# Side-chain preferences at the interface between a nanobody and a DUF6922 protein

The surface covered by the binder is a largely helical face of a DUF6922 domain-containing protein from Bacteroidota, where hydrophobic side chains lie among charged ones and short loops. The binder is a 125-residue nanobody, numbered sequentially rather than by an antibody scheme. All structures and outcomes here are computed predictions, not measurements.

Target sequence: MIQSNKPAFNPRIFWDVDYDQLDVDTKTEFVIVRVFERGDTPDIRKCRKYFGDQKITDTLLNTKHLSKREHLE

Starting nanobody: DVQLVESGGGLVNPGGSLRLSCAASGRTFSTIYMGWFRQAPGKEREFVVAISRNGRTVDAVSLEGRFTISRDNAKNTVYLQINSLRPEDTAVYYCASLFGVGRGRPITDAGVIYWGQGTLVTVSS

Modelled complex:
């Protein structure tokens, strides 16, 4: 489940969960949305490398969370 | 199938103004952000400005507010208004769709999904 290739994101972007216990492969939407809203360049690049652009595109274009967010502030 | 087509580049005098357009095809216009990058000769492509789906904007601080983005949802088009042009603004300007801009600064191309082919802006002396 949580294995050696799990991305090492900046821990500040997962302040509300225990990232070490988070299964990024079953919580994919949560992880992708969080990284692209709150991450820095290294986090975004790691996310793209881990999930691939097709998965990220499908997730972000289909998620209700992005359509409701005013995340710029 | 997604296509971004920039237009409006050309030769302008210092101090002048120029408006670039970017027409999006397919469903790309409804992405989270649309934005502009530029690449001067011999330099890396750099972020200029982006606009979210709901019209909120973010720009590169170093450009001192001279670059304004707007969007026309009816025409699936974003615009870049460039004011007070300087010779160092000479670059190829690229329209981009983005997953997001994140919180890191300066904003990089890490979040870009699709690029346009670019339109050249030359500021003469």
């Amino acid at each position: 489940m949580i294995q050696s290739n799990k991305p090492a994101f900046n821990p500040r972007i997962f302040w509300d969960v225990d990232y070490d216990q988070l299964d990024v492969d079953t919580k994919t939407e949560f992880v992708i949305v969080r990284v692209f809203e709150r991450g820095d360049t290294p986090d975004i690049r790691k996310c793209r490398k881990y999930f691939g652009d097709q998965k990220i595109t499908d997730t972000l274009l289909n998620t209700k969370h992005l359509s409701k967010r005013e995340h710029l502030e | 199938d997604v296509q971004l087509v920039e237009s409006g580049g050309g030769l302008v005098n210092p101090g002048g103004s120029l408006r670039l357009s970017c027409a999006a095809s397919g469903r790309t216009f409804s992405t989270i952000y649309m934005g502009w990058f530029r690449q001067a000769p011999g330099k890396e492509r750099e972020f200029v400005v982006a606009i979210s789906r709901n019209g909120r904007t973010v720009d590169a601080v170093s450009l001192e507010g001279r670059f304004t983005i707007s969007r026309d949802n009816a025409k699936n088009t974003v615009y870049l208004q460039i004011n007070s042009l300087r010779p160092e603004d000479t670059a190829v300007y690229y329209c981009a769709s983005l997953f997001g801009v994140g919180r890191g600064r300066p904003i990089t191309d890490a979040g870009v999904i699709y690029w346009g082919q670019g339109t050249l802006v030359t500021v003469s002396s």

Initially, CDR3 supplies most contacts, touching the target between Phe36 and Leu60, while CDR1 and CDR2 reach target Leu66 and Leu72. Every mutation is in the nanobody, and each mutant is compared with the parent sequence, the best design up to that point.

## 1. N54R + G104R

Asn54 in CDR2 grazes target Glu70, and the backbone of Gly104 in CDR3 hydrogen-bonds to target Asp40. Predicted affinity decreases. Arg54 packs against Glu70, but Arg104 loses the hydrogen bond. The nanobody shifts, and its Phe99 trades target Arg48, Ile56 and Thr57 for Leu66, suggesting a less favorable seating.

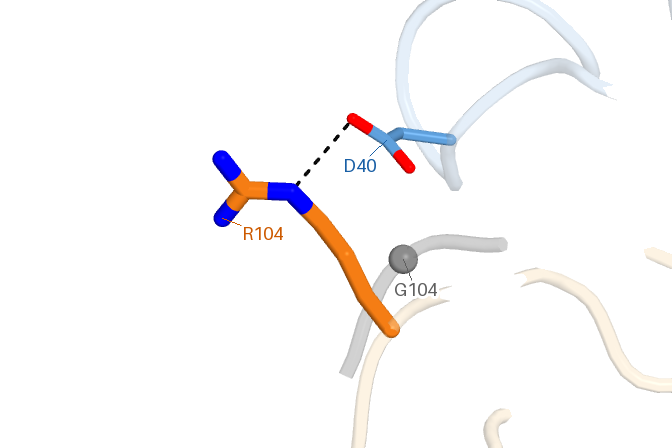
G104R beside target Asp40, with the old side chain in gray, the new in orange and target residues in blue. Dashes in these pictures mark polar contacts in a single prediction; the discussion ignores those that don't recur across predictions.

## 2. Y33R

Tyr33 in CDR1 lightly touches target Leu72. The mutant ranks worse. Arg33 forms a salt bridge with target Glu73, but the nanobody moves, parting its Ile32 from target Leu66 and its Phe99 from Arg48 and Ile56. These losses may outweigh both the ion pair and fresh packing on target Thr57 and Leu61.

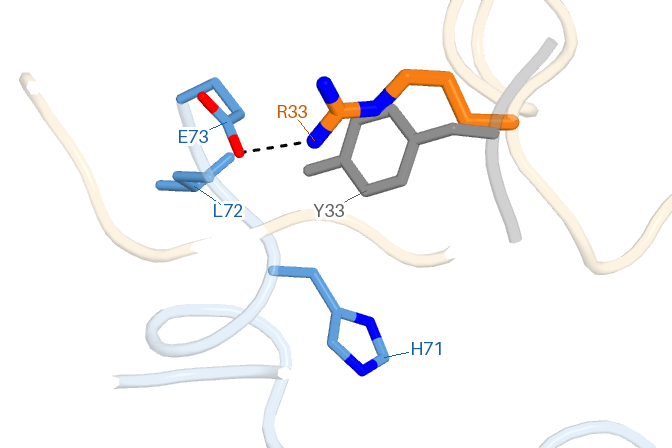
Y33R near target His71, Leu72 and Glu73.

## 3. G102S

Gly102 in CDR3 skims target Phe36, Glu37, Gly39 and Ile44. Serine is predicted to be harmful, and no reliable complex emerges. The site may be too tight for a side chain, or need a backbone conformation that favors glycine.

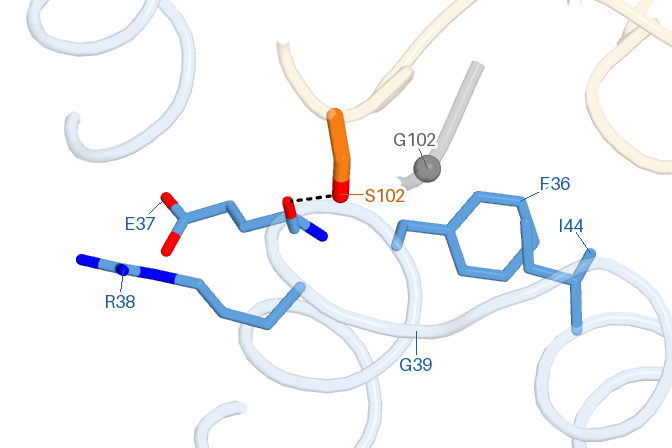
G102S with target Phe36, Glu37, Arg38, Gly39 and Ile44.

## 4. G104R

Here Gly104, with its backbone bond to target Asp40, changes alone. Predicted affinity is lower, and the binding mode becomes uncertain. Although arginine complements aspartate in charge, the loop probably depends on glycine's size or flexibility.

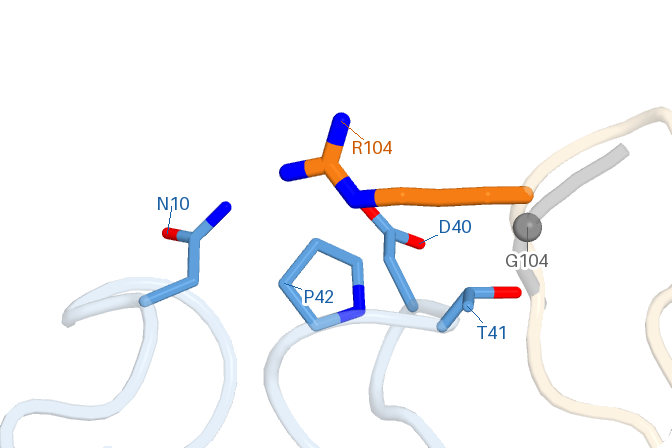
G104R, laid onto the parent's pose, near target Asn10, Asp40, Thr41 and Pro42.

## 5. G104H + T108D

Gly104 bonds to target Asp40, while Thr108 packs against and hydrogen-bonds to target Thr41. This mutant is expected to be a weaker binder and cannot be placed confidently. Losing the glycine may suffice, though a new carboxylate near Asp40 could contribute.

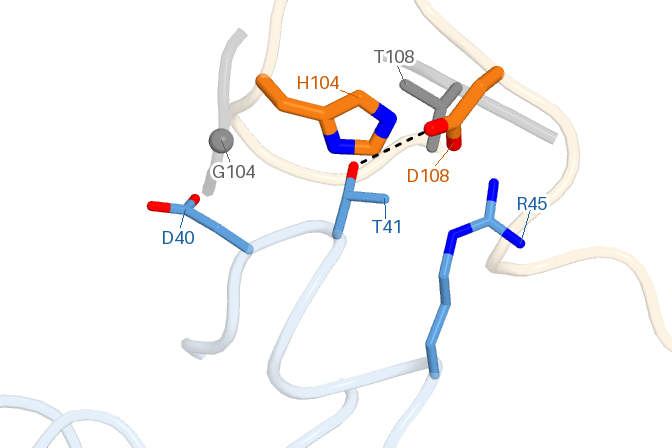
G104H + T108D with target Asp40, Thr41 and Arg45.

## 6. R53S + G102R

Arg53 in CDR2 brushes target Leu60, Leu66 and Ser67, and Gly102 lies by target Phe36. The pair ranks worse, with no dependable pose. Crowding at position 102 would fit the serine result, but R53S may share responsibility.

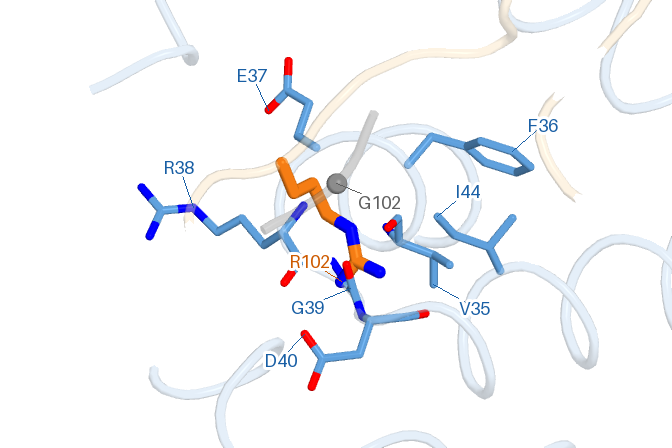
G102R, superimposed on the parent's pose, beside target Val35 to Asp40 and Ile44.

## 7. V112D

Val112 in CDR3 makes a backbone hydrogen bond with target Arg48. Predicted affinity decreases sharply, and no convincing complex remains. Aspartate might pair with arginine, but it may instead be repelled by target Asp53 or unsettle the loop presenting this bond.

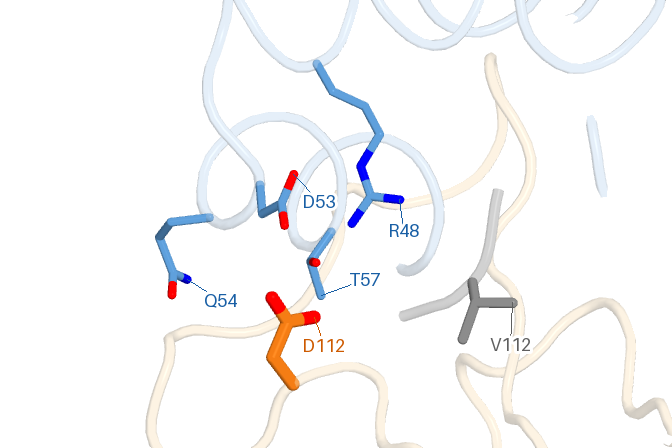
V112D, placed on the parent's pose, near target Arg48, Asp53, Gln54 and Thr57.

## 8. N54H + G100F

Asn54 and Gly100 make only slight contact, with target Glu70 and Phe36 respectively. Together the mutations are predicted to be harmful. The pose is unreliable, so contacts offer no explanation, and the starting design remains the parent sequence.

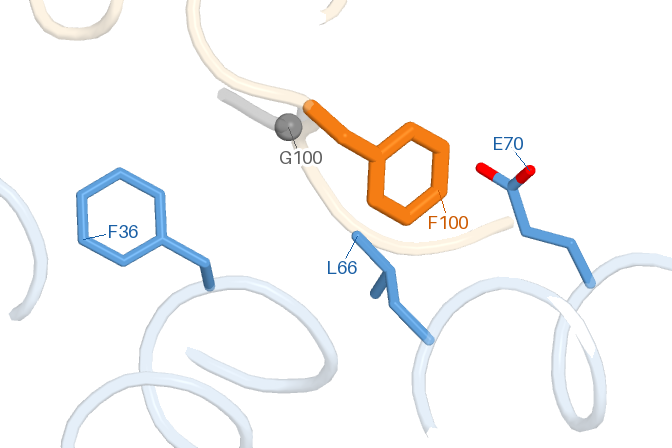
G100F among target Phe36, Leu66 and Glu70.

## 9. R27W

Arg27 in CDR1 just reaches target Thr57. Predicted affinity increases, and R27W enters the parent sequence. Trp27 packs on target Thr57 and Leu61, whose nonpolar groups plausibly suit an indole better than a charge. Nanobody Thr31 and Arg53 gain contacts with target Leu61 and Lys64 respectively, while Ile32 leaves Leu66.

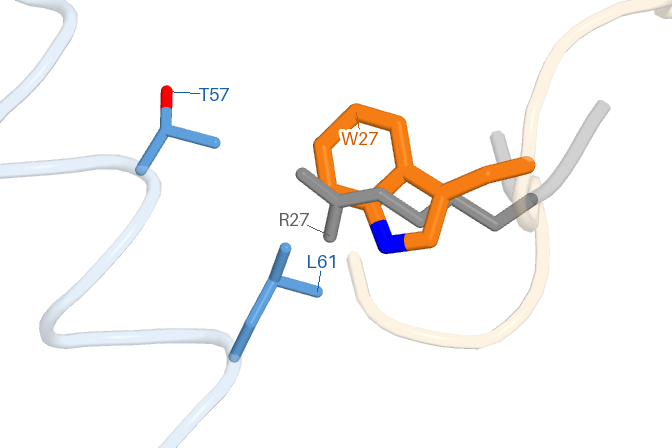
R27W against target Thr57 and Leu61.

## 10. F99W + G111V

In CDR3, Phe99 lies against target Phe36, Arg48, Asp53, Ile56, Thr57 and Leu60, while Gly111 grazes Ile44 and Arg48. The mutant is expected to be a stronger binder, and both mutations are kept. Trp99 occupies the same pocket and hydrogen-bonds to Thr57, which phenylalanine's ring cannot do, and Val111 packs on Ile44.

The pose also shifts. Nanobody Arg103 moves away from the like-charged target Arg38, while Arg105 gains a salt bridge to Asp40 and a hydrogen bond to the Arg38 backbone. Any of these changes could help, so neither mutation earns sole credit.

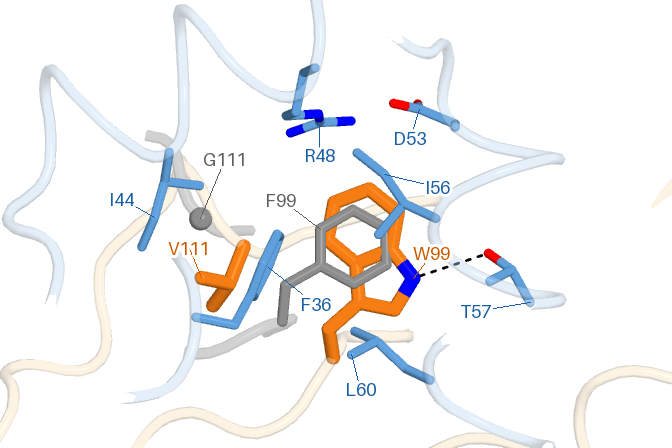
F99W + G111V with target Phe36, Ile44, Arg48, Asp53, Ile56, Thr57 and Leu60.

## 11. W99H + G102K

Trp99 fills its pocket, and Gly102 now shares a backbone hydrogen bond with target Phe36. Predicted affinity is far lower, without a credible pose. Histidine offers less hydrophobic surface, and lysine probably crowds the glycine site.

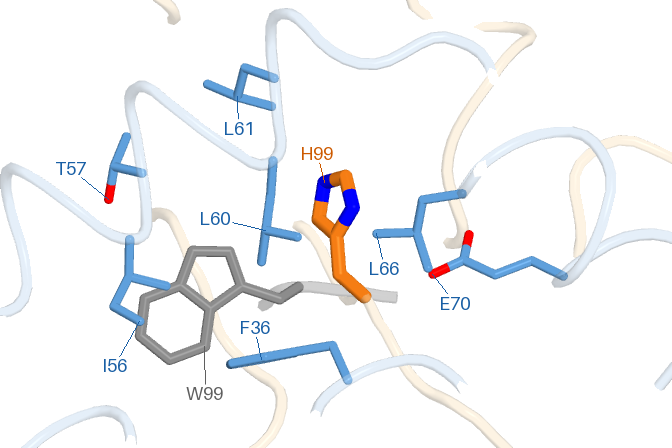
W99H with target Phe36, Ile56, Thr57, Leu60, Leu61, Leu66 and Glu70.

## 12. W99F + V101P

Trp99 hydrogen-bonds to target Thr57, and Val101 lightly touches target Phe36, Ile44 and Arg69. The combination ranks worse. Phe99 keeps the packing but not the hydrogen bond, and Pro101 adds little contact. Nanobody Gly102 and Arg105 lose their bonds to the target and Arg103 approaches target Arg38 again, suggesting that proline may reshape the loop.

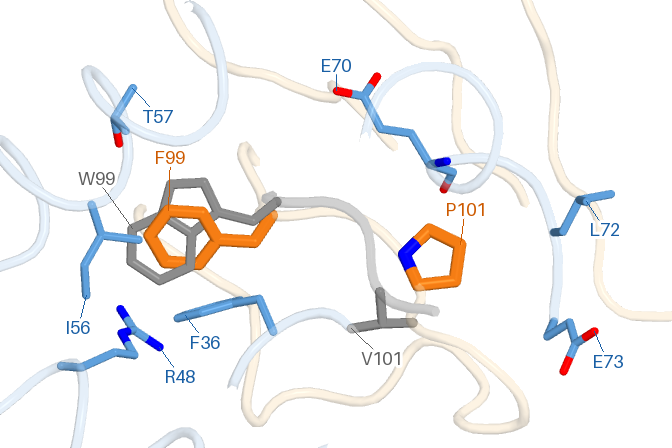
W99F + V101P near target Phe36, Arg48, Ile56, Thr57, Glu70, Leu72 and Glu73.

## 13. W99F + R105L

Trp99 bonds to target Thr57, and Arg105 to target Asp40 and the Arg38 backbone. Replacing both is predicted to be harmful. Phe99 still occupies the pocket and Leu105 packs on Arg38, but nonpolar contact apparently cannot replace the three polar interactions.

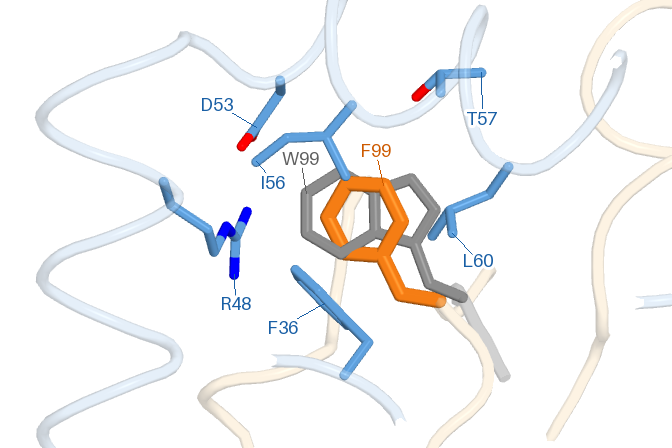
W99F surrounded by target Phe36, Arg48, Asp53, Ile56, Thr57 and Leu60.

## 14. R53I + G102E

Arg53 now skims target Leu61 and Ser67, while Gly102 pairs with the backbone of target Phe36. A much weaker binder is expected. Ile53 finds no stable partner, and Glu102 loses the backbone bond, only grazing target His71. This again suggests that position 102 needs glycine, although R53I is not tested separately.

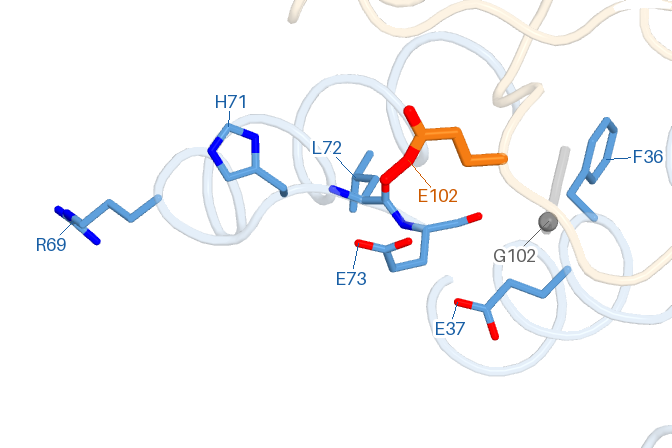
G102E near target Phe36, Glu37, Arg69, His71, Leu72 and Glu73.

## 15. G100P

Gly100 sits loosely by target Phe36 and Arg69. Proline is predicted to be harmless, ranking about level, and the parent sequence is unchanged. Pro100 packs on target Leu60, and nanobody Arg103 gains a backbone bond with target His71. Why these additions bring no benefit is unclear.

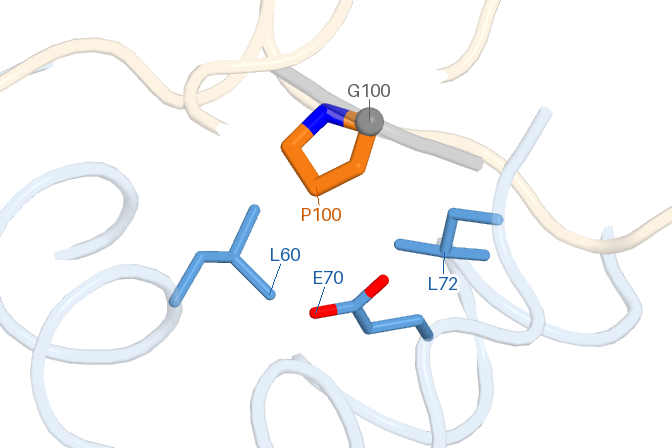
G100P with target Leu60, Glu70 and Leu72.

## 16. R105G + A110V

Arg105 holds target Asp40 and Arg38, while Ala110 packs on target Arg45 and bonds through its backbone to Arg48. Predicted affinity decreases greatly, and the pose is indeterminate. Glycine cannot form the salt bridge, and branched valine may fit poorly where alanine sits.

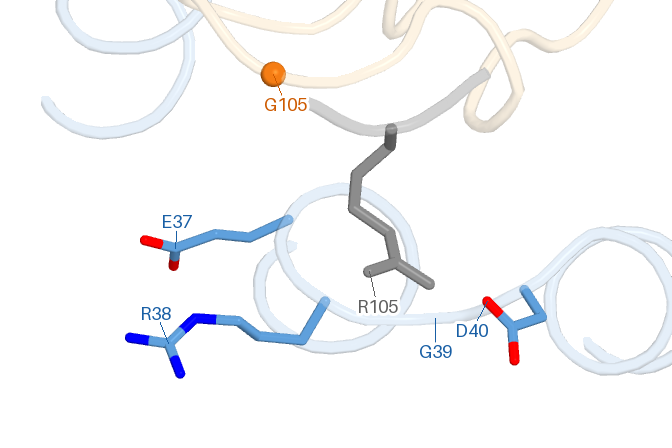
R105G, overlaid on the parent's pose, beside target Glu37, Arg38, Gly39 and Asp40.

## 17. S52F + R105S

Ser52 in CDR2 has no consistent target contact, whereas Arg105 forms the salt bridge to target Asp40. The mutant ranks worse. Phe52 packs on target Glu73 and Ser105 hydrogen-bonds to the target Gly39 backbone, but these probably do not compensate for the missing ion pair.

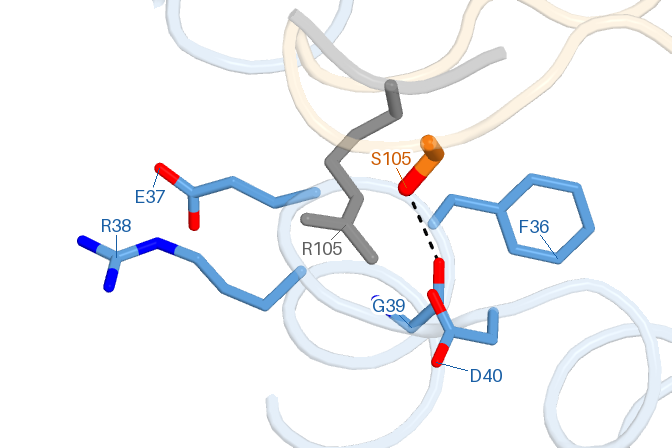
R105S alongside target Phe36 to Asp40.

## 18. D109Y + A110Y

Asp109 forms a salt bridge with target Arg45, and Ala110 lies against that same residue. The two tyrosines are predicted to be very harmful, leaving no trustworthy complex. Lost charge pairing and added bulk are both plausible causes.

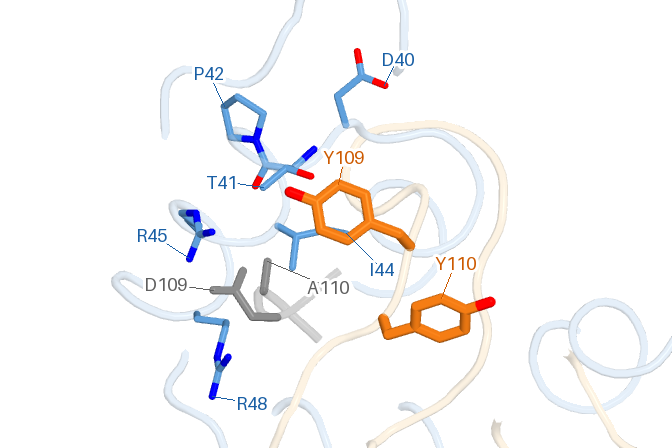
D109Y + A110Y, laid onto the parent's pose, near target Asp40, Thr41, Pro42, Ile44, Arg45 and Arg48.

## 19. Y33K + G100P

Tyr33 now packs on target Glu70, and Gly100 remains loosely beside target Phe36 and Arg69. Predicted affinity is higher, and both mutations are retained. Lys33 packs on target Glu73, the C-terminal residue, and hydrogen-bonds to its backbone. Pro100 contacts target Leu60, Leu72 and Glu73. Nanobody Val101 adds a backbone bond to Glu73, and Arg103 a salt bridge.

Because G100P alone is neutral, the gain seems to require Lys33, perhaps in cooperation with proline. Positive charge is not sufficient, since Y33R ranks worse in the starting design, where it displaces the nanobody.

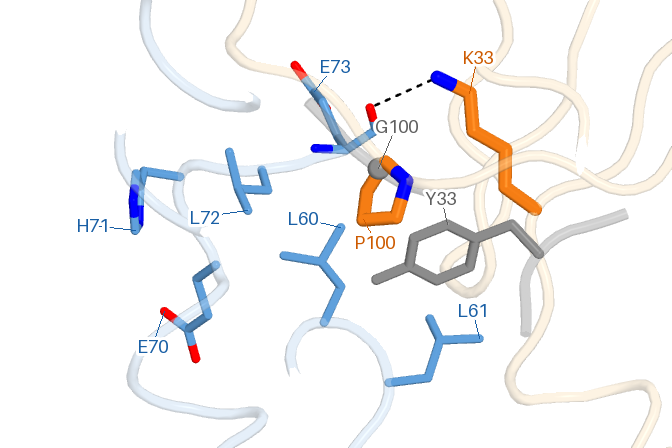
Y33K + G100P with target Leu60, Leu61, Glu70, His71, Leu72 and Glu73.

## The resulting design

The best design carries R27W + Y33K + F99W + G100P + G111V. It has a confidently modelled interface and far higher predicted affinity than the starting nanobody.

Final sequence: DVQLVESGGGLVNPGGSLRLSCAASGWTFSTIKMGWFRQAPGKEREFVVAISRNGRTVDAVSLEGRFTISRDNAKNTVYLQINSLRPEDTAVYYCASLWPVGRGRPITDAVVIYWGQGTLVTVSS

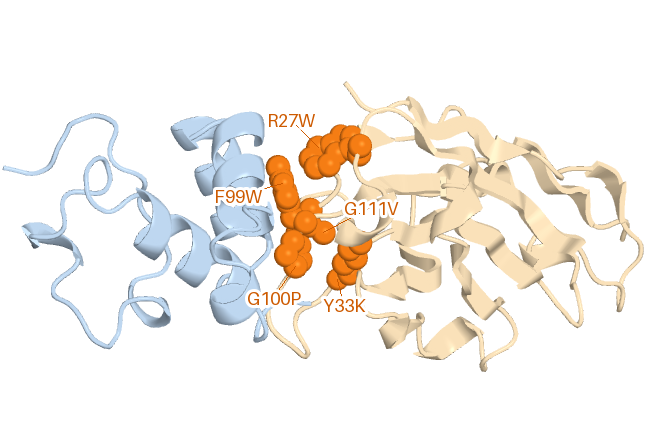
The final complex, with the target in pale blue, the nanobody in pale orange and the mutated side chains as orange spheres.

## What the target asks of a binder

The predictions favor a large aromatic residue at nanobody position 99, in the pocket lined by target Phe36, Ile56 and Leu60, with tryptophan also able to bond to Thr57. Nonpolar packing extends outward through Trp27 on target Thr57 and Leu61, and Val111 on target Phe36 and Ile44. Of these three mutations, only R27W shows its benefit in isolation.

Around this core, the modelled interface pairs nanobody Arg105 with target Asp40, and nanobody Asp109 with target Arg45. Target Glu73 is held by Lys33, Arg56, Arg103 and the Val101 backbone, with Pro100 packed alongside.

The predictions also favor keeping glycine at nanobody positions 102 and 104, and Ala110 and Val112 for their backbone bonds to target Arg48. They argue against aspartate at 112 and, on evidence from paired mutations, against bulk at 110 or removal of the charges at 105 and 109. A new contact appears to be of little value if it pulls CDR3 out of place.